Swaps in a minibinder against a bacterial nucleotidyltransferase domain

The target was a bacterial nucleotidyltransferase domain-containing protein.

Target sequence: MGDDVVIVRKDAAHTLDELARLAAPSLEQAGALRAVAFGSWARGEADGYSDLDLAVVLPTDLPMLERGSLLRNLVESLPVAVDLLVYTPEEFDRGMQRGYGVFEALVREGVTIYQRRSD

Starting minibinder: MREVYRNGRRRAVLERLPGSPDPANPIYFVSLDLGDLDPLERFRDKSFRSLDEARRWIFEQLR

Predicted starting complex, target first:
């Protein structure tokens, strides 16, 4: 009697490095300045069911609810589900300075997977 | 296809992404606004491979 839970594991089929390479053309096309992975992929704990947690920094005047539309090609180019946070540079800098909530994870474990060249 | 969900100040927009090269394997994209939270934490965009999973997630977020 009682419920048994069987955890079905699936090893990740990709590496964060591979996901970064797949994401880069779409991030560049969208005008992103930086993309930072966090969560299980950043900690090296991802499995075959893990979403990619990704903070994308890009300049935009769009309201926050509409910003995901800028990254539809990115979502379509990746072989894993994506959980996106989209910030302007000013918002990202403020969040990183405060370090609350999701920014606590970004400060502690964030791995930059895309950085626009500065020239 | 486009679905809009609301509960108070919380809302979500669910879309099937156009232009997928394989229509048998669509991507469902959710834009979420948790309007009662801090602005830097209110908004999230998330993709799903299953419509039922997307709808269940929205229900949990808008509760």
């Amino acid at each position: 009697m009682g419920d048994d839970v069987v955890i079905v594991r699936k090893d990740a089929a990709h590496t964060l490095d591979e996901l970064a390479r797949l994401a880069a053309p779409s991030l560049e096309q969208a005008g992103a300045l930086r993309a930072v992975a966090f969560g299980s992929w950043a900690r090296g704990e991802a499995d075959g069911y893990s979403d990619l947690d990704l903070a994308v920094v890009l300049p935009t005047d769009l309201p926050m609810l509409e910003r995901g539309s800028l990254l539809r090609n990115l979502v379509e180019s990746l072989p894993v589900a994506v959980d996106l946070l989209v910030y302007t540079p000013e918002e990202f800098d403020r969040g990183m300075q405060r370090g609350y909530g999701v920014f606590e994870a970004l400060v502690r474990e964030g791995v930059t997977i895309y950085q626009r060249r500065s020239d | 296809m486009r679905e809009v969900y609301r509960n108070g100040r919380r809302r979500a927009v669910l879309e099937r992404l156009p232009g997928s090269p394989d229509p048998a394997n669509p991507i469902y994209f959710v834009s979420l606004d948790l309007g009662d939270l801090d602005p830097l934490e209110r908004f999230r965009d998330k993709s799903f491979r299953s419509l039922d999973e997307a709808r269940r997630w929205i229900f949990e977020q808008l509760r």

All structures and effects on binding described here were computed, and none has been tested by experiment.

The first round made the swaps D45L+S47F in the binder, and the calculation disfavored them. L45 kept the backbone hydrogen bond with target L84 and reached target L65, R67 and V86. F47 lost serine's hydrogen bonds to target V82 and lay against target G68, V75 and L84, where binder F29 already sat. F29 lost its contact with V75, suggesting that the two rings competed for one patch.

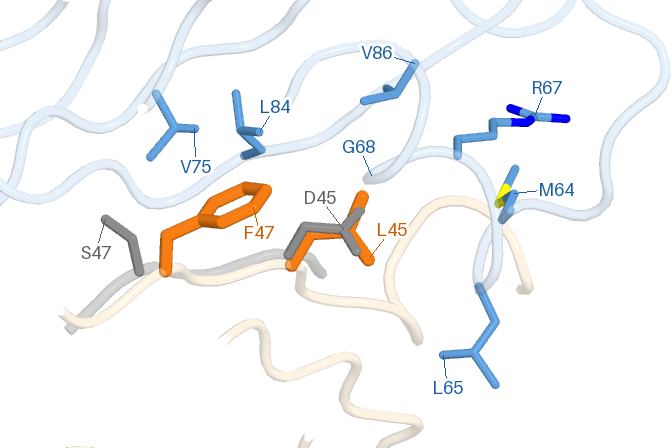
D45L+S47F near target L65, V75, L84 and V86, with old side chains in gray, new ones in orange and target residues in blue. Here and below, any dashes link polar atoms that lie close in one sampled model; the discussion ignores those that don't recur across predictions.

Round 2 tried I27M+L32V on the starting design's third strand and was predicted to weaken binding. Binder position 27 moved from target E76 to V75, while position 32 only grazed target L65 with either side chain. Binder D45 also lost contact with target G68. These small shifts did not clearly explain the result.

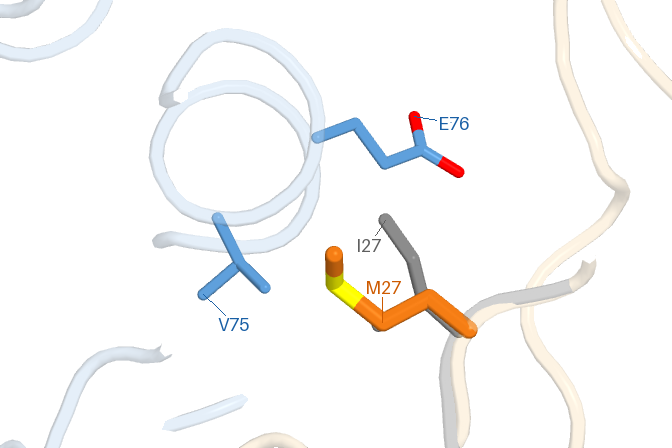
I27M beside target V75 and E76.

In round 3, F43L on the fourth strand was expected to reduce affinity. The phenylalanine had rested against target M64 and L65, whereas leucine found no lasting contact, and nearby binder E41 let go of target G101 and V102. Leucine may have fitted this hydrophobic spot poorly and unsettled the adjoining loop.

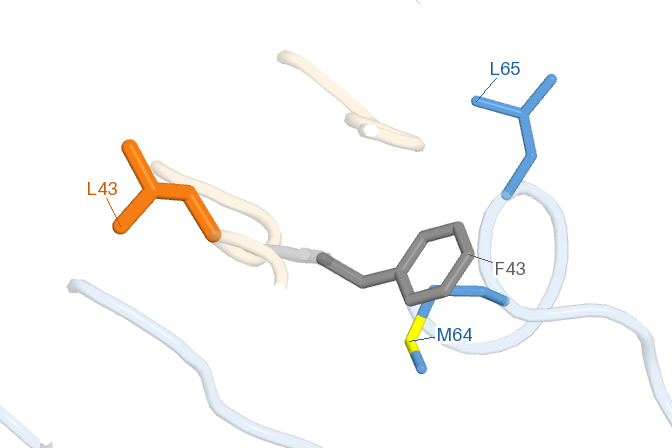
F43L beside target M64 and L65.

E15G+D45L, in round 4, was inferior to the starting design by the score. Glycine removed the salt bridge from the binder's second strand to target R72. L45 kept the aspartate's contacts with target G68 and L84 and added V86. Losing a charge pair and putting a flexible glycine in a strand could have outweighed that gain, although neither swap was tested alone.

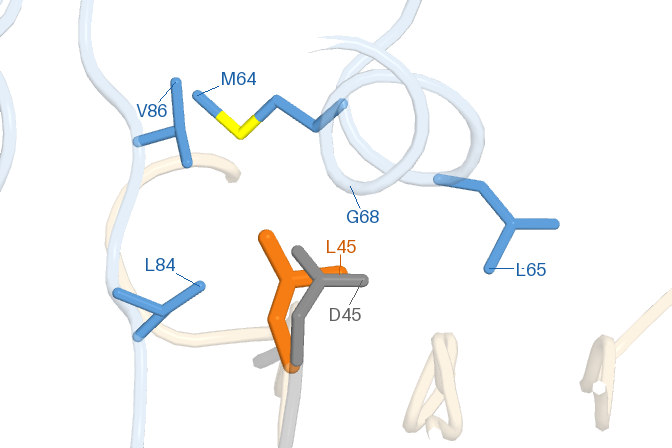
D45L among target G68, L84 and V86.

Round 5 combined S31N+S47F, which the model judged far less likely to bind. Binder S31 had only brushed target L65, while S47 had hydrogen bonded to the backbone of target V82. The variant could not be placed reliably, so its contacts were unknown. S47F had now appeared in two disfavored pairs, casting suspicion on a bulky ring there.

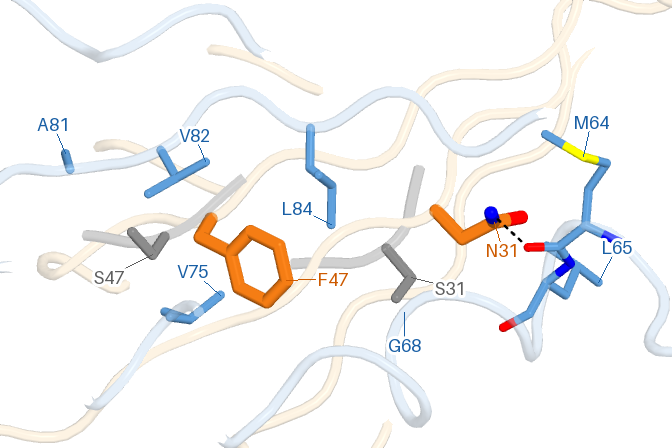
S31N+S47F with target L65, V75, A81 and V82.

Round 6 tested D45W alone, and it was predicted to strengthen binding. Tryptophan preserved the fourth strand's backbone hydrogen bond with target L84 and the packing against G68 and L84, and it also reached target M64, L65, R67, L85 and V86. The broad indole probably covered this largely nonpolar surface between helix and strand better than a small, charged aspartate. The D45W variant became the best design so far.

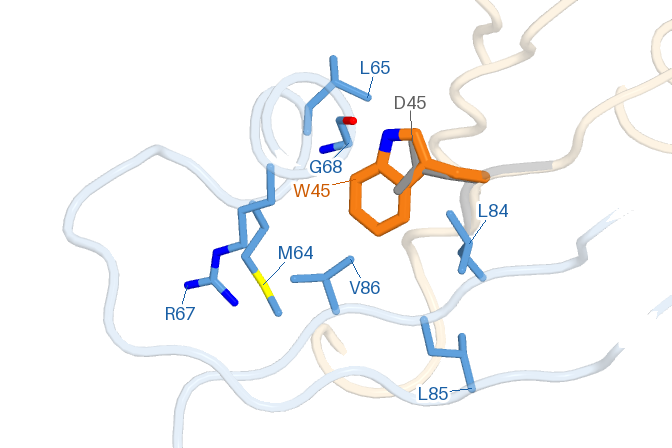
D45W among target M64, L65, R67, G68, L84 and V86.

G19K, added to that design in round 7, left predicted binding about the same. The loop glycine had scarcely met target E76, whereas lysine lay against it and made a backbone hydrogen bond to it. Binder I27 lost its own contact with E76, so gain and loss may have cancelled. The swap was not kept.

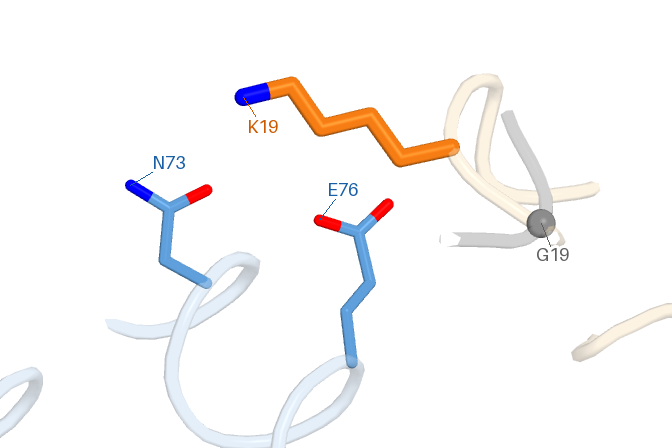
G19K near target N73 and E76.

Round 8 introduced F43W+S47H and was strongly disfavored by the calculation. No dependable complex emerged to show what became of binder F43's packing against target M64 and L65, or of S47's bonds to target V82. This was another setback involving a ring at position 47, though the larger residue at 43 could have contributed.

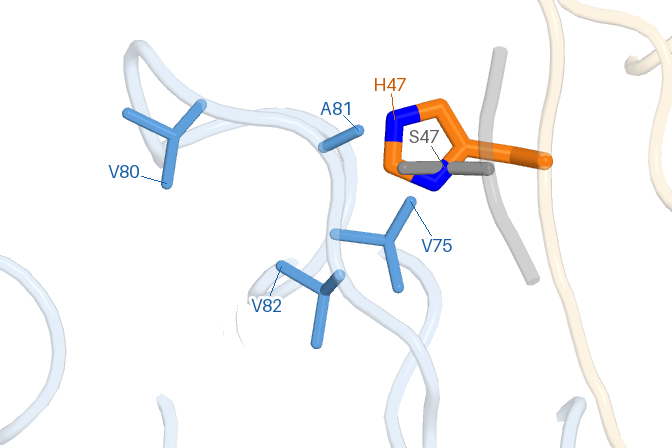
S47H near target V75, V80, A81 and V82.

In round 9, F29E+S31I was expected to reduce affinity greatly. On the binder's third strand, F29 had covered target G68, R72, V75 and L84. Glutamate replaced all of that with a salt bridge to R72, while binder E15 lost its bridge to the same arginine. I31 gained packing against target L65. The likely cost was uncovering a hydrophobic patch merely to give R72 a different partner.

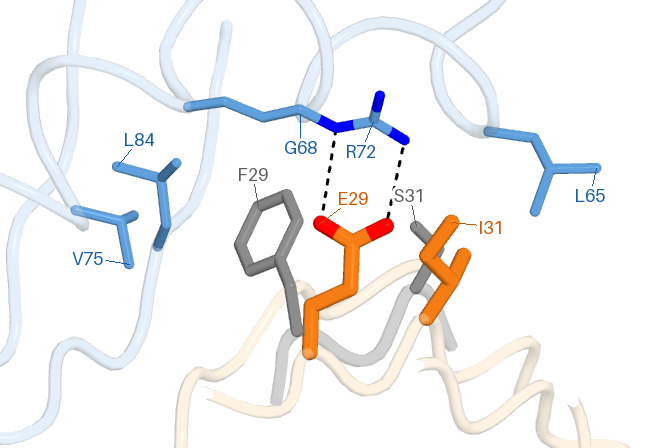
F29E+S31I with target L65, G68, R72, V75 and L84.

The swaps of round 10, E41N+F43W, made binding less likely by the model. Binder N41 retained the contact with target G101 and the hydrogen bond to the V102 backbone, but no longer packed against V102. W43 met the same target residues as phenylalanine, M64 and L65, so the larger ring apparently offered nothing to offset that loss.

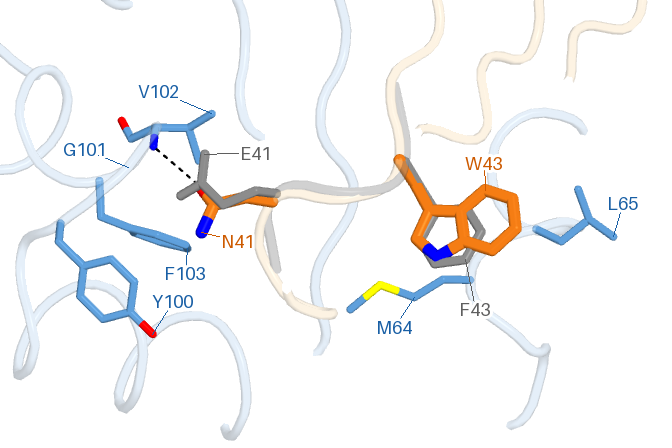
E41N+F43W with target M64, L65, G101 and V102.

Round 11 brought G19N+F29Y, a pair favored by the calculation. Y29 stayed against target G68, R72 and V75, gave up L84, and formed a hydrogen bond to the G68 backbone, presumably through its hydroxyl. N19 itself hardly engaged the target, but its neighbors did: binder P18 met target E76, S20 made a backbone hydrogen bond with E76, and P21 met target S77. Either the ring's new bond or the closer loop could have explained the gain. Both swaps joined D45W in the best design so far.

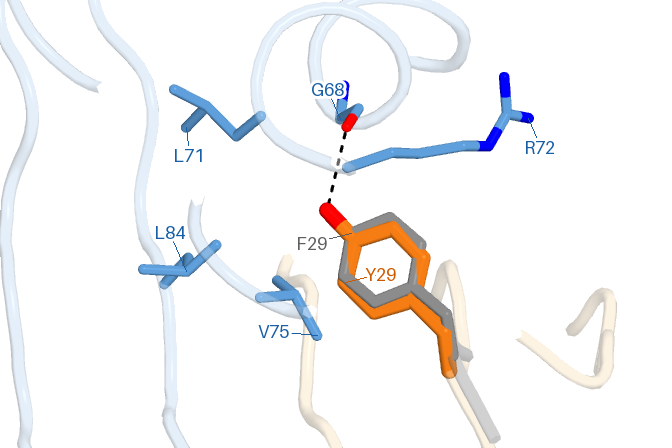
F29Y among target G68, L71, R72, V75 and L84.

Y29F+D33Y followed in round 12 and was far inferior by the score. Restoring phenylalanine recovered target L84 but removed the hydrogen bond to G68, and binder S20 and P21 came away from target E76 and S77. Y33 made no stable contact, where aspartate had skimmed target L65. The result was consistent with a useful hydroxyl at position 29, but D33Y may have carried its own cost.

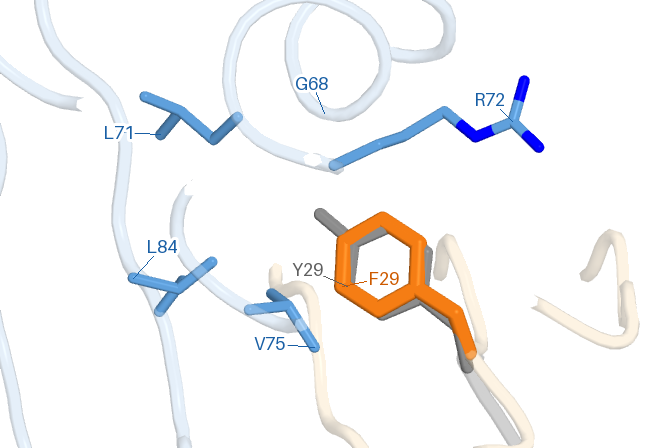
Y29F beside target G68, R72, V75 and L84.

Round 13, Y29R+L40M, was predicted to weaken binding sharply. The model gave no trustworthy arrangement, leaving only the old contacts to interpret. Binder L40 had made a backbone hydrogen bond to target Y87 and nestled against Y87, E91 and F103, a fit that flexible methionine might not reproduce. Arginine at binder position 29 would have replaced an aromatic ring with a positive charge near target R72. Either could have been responsible.

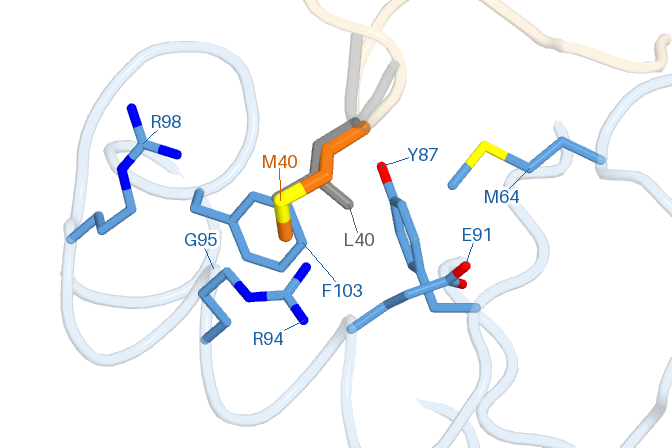
L40M near target Y87, E91, R98 and F103.

With Y29L+E41M, round 14 was expected to reduce affinity. Binder M41 spread across target Y100, G101, V102 and F103, though without glutamate's hydrogen bond to V102. L29 lost the bond to target G68 and only grazed R72 and V75, and binder P18, S20 and P21 lost their contacts. Extra packing at position 41 seemingly could not make up for the missing ring.

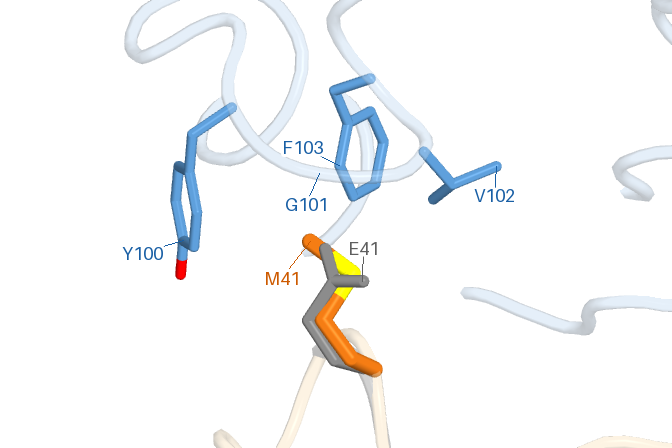
E41M alongside target Y100, G101, V102 and F103.

Round 15 paired L17K+R44L, and the model rated binding much less likely. Binder L17 had lain against target R72, V75 and E76, and R44 had formed a salt bridge with target D83. No reliable placement was found for the variant. On chemical grounds, lysine would have brought like charge close to R72, while leucine could not have paired with D83.

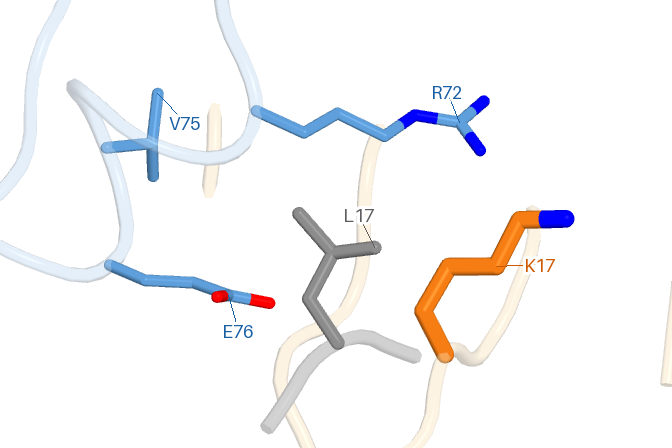
L17K near target R72, V75 and E76.

In round 16, E41G+F43A was about level with the best design so far by the score, and it was not carried forward. G41 gave up target G101 and V102, and A43 kept target M64 but lost L65. Binder S31 and D33 now packed against L65, perhaps compensating. Set beside round 3, this suggested that side-chain size alone did not govern position 43, and that E41's contacts were dispensable in this pairing.

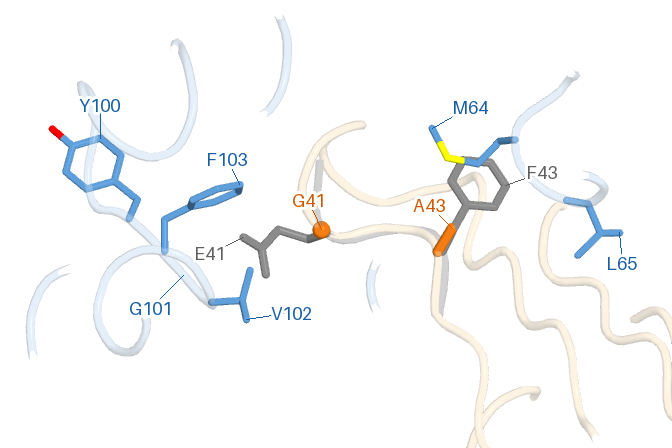
E41G+F43A with target M64, L65, G101 and V102.

Round 17 made V13I+S31T, which was expected to enhance affinity. Binder position 13 had no persistent target contact before or after, and position 31 still only brushed target L65. Binder N19 gained a backbone hydrogen bond to target E76, while P18 and S20 lost their contacts with E76 and L17 lost target V75. The contacts did not explain the improvement, though a steadier binder sheet was one possibility, since threonine suits strands. Both swaps entered the best design so far.

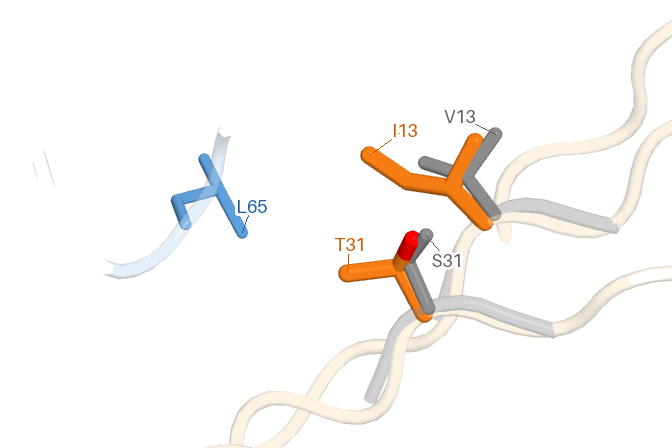
V13I+S31T with target L65.

L17F, on the second strand, was disfavored by the calculation in round 18. Phenylalanine kept leucine's contacts with target R72 and E76 and added V75. However, binder I27 lost V75, and N19 lost its hydrogen bond to target E76. The larger ring appeared to gain its contact at its neighbors' expense.

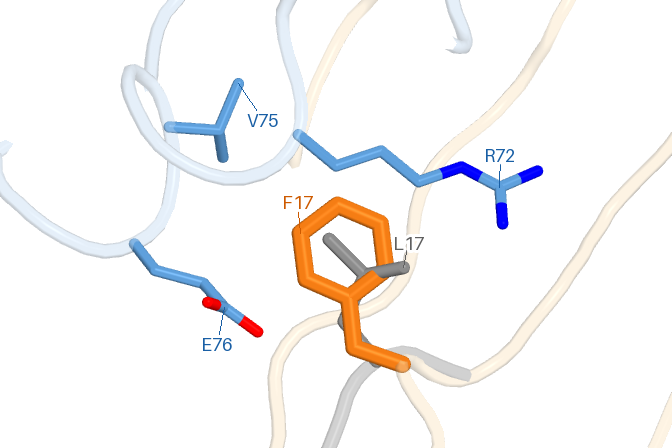
L17F beside target R72, V75 and E76.

Round 19 exchanged two aromatics through Y29W+W45Y and was predicted to weaken binding substantially. W29 reached target L84 but lost R72 and the hydrogen bond to G68. Y45 kept the backbone pairing with target L84 and hydrogen bonded to the backbone of target M64, L65, R67 and G68, yet no longer packed against M64 or R67. Each site seemed to prefer its earlier ring, although the two effects could not be separated.

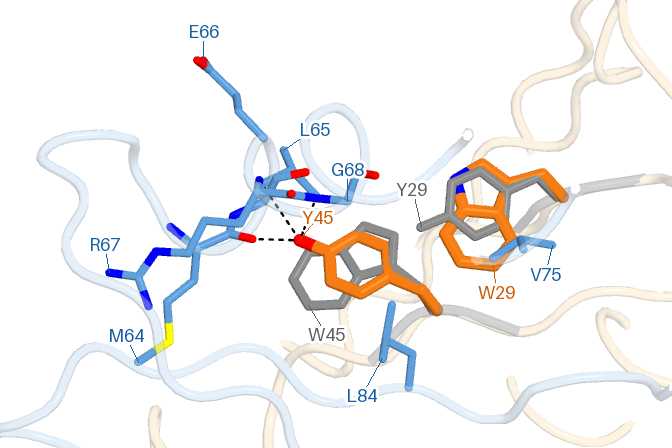
Y29W+W45Y among target M64, R67, G68, V75 and L84.

The best design overall came from round 17 and carried V13I+G19N+F29Y+S31T+D45W. It was far superior to the starting design by the score, and its interface was modeled with confidence.

Final sequence: MREVYRNGRRRAILERLPNSPDPANPIYYVTLDLGDLDPLERFRWKSFRSLDEARRWIFEQLR

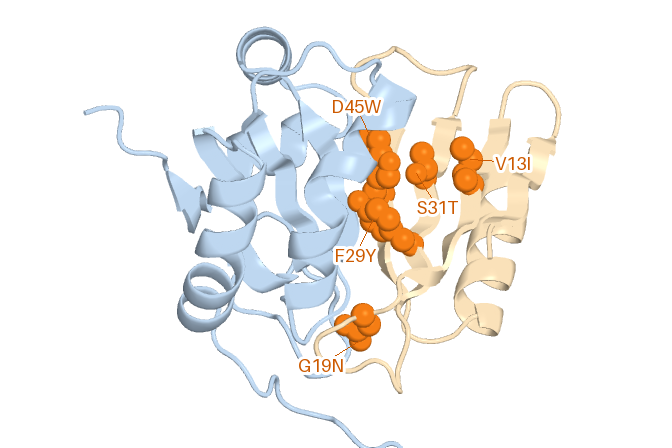
The final complex, with the target in pale blue, the binder in pale orange and the side chains of V13I+G19N+F29Y+S31T+D45W as orange spheres.

Taken together, the predictions favored a binder whose fourth strand paired with target V82 and L84 through positions 47 and 45, with aromatic side chains covering the neighboring helix. Tryptophan at binder position 45 had the clearest support, as the only gain isolated by a single swap. Tyrosine at 29 combined packing with a hydrogen bond to target G68, and every pair that replaced it was disfavored. Binder I13, N19 and T31 arrived in favored pairs, so their individual value remained uncertain.

Around that center, the favored designs kept a small serine at binder position 47, leucine at 17 against target R72 and E76, and leucine at 40 against target Y87 and F103. They also kept salt bridges from binder E15 to target R72, from R44 to target D83, and from K46 to target D51 and D83. Binder positions 41 and 43 tolerated glycine and alanine together. The predictions argued directly against leucine at 43 and phenylalanine at 17. On the weaker evidence of paired swaps, they also argued against rings at 47, charged residues at 17 or 29, and removing the charges at 15 or 44.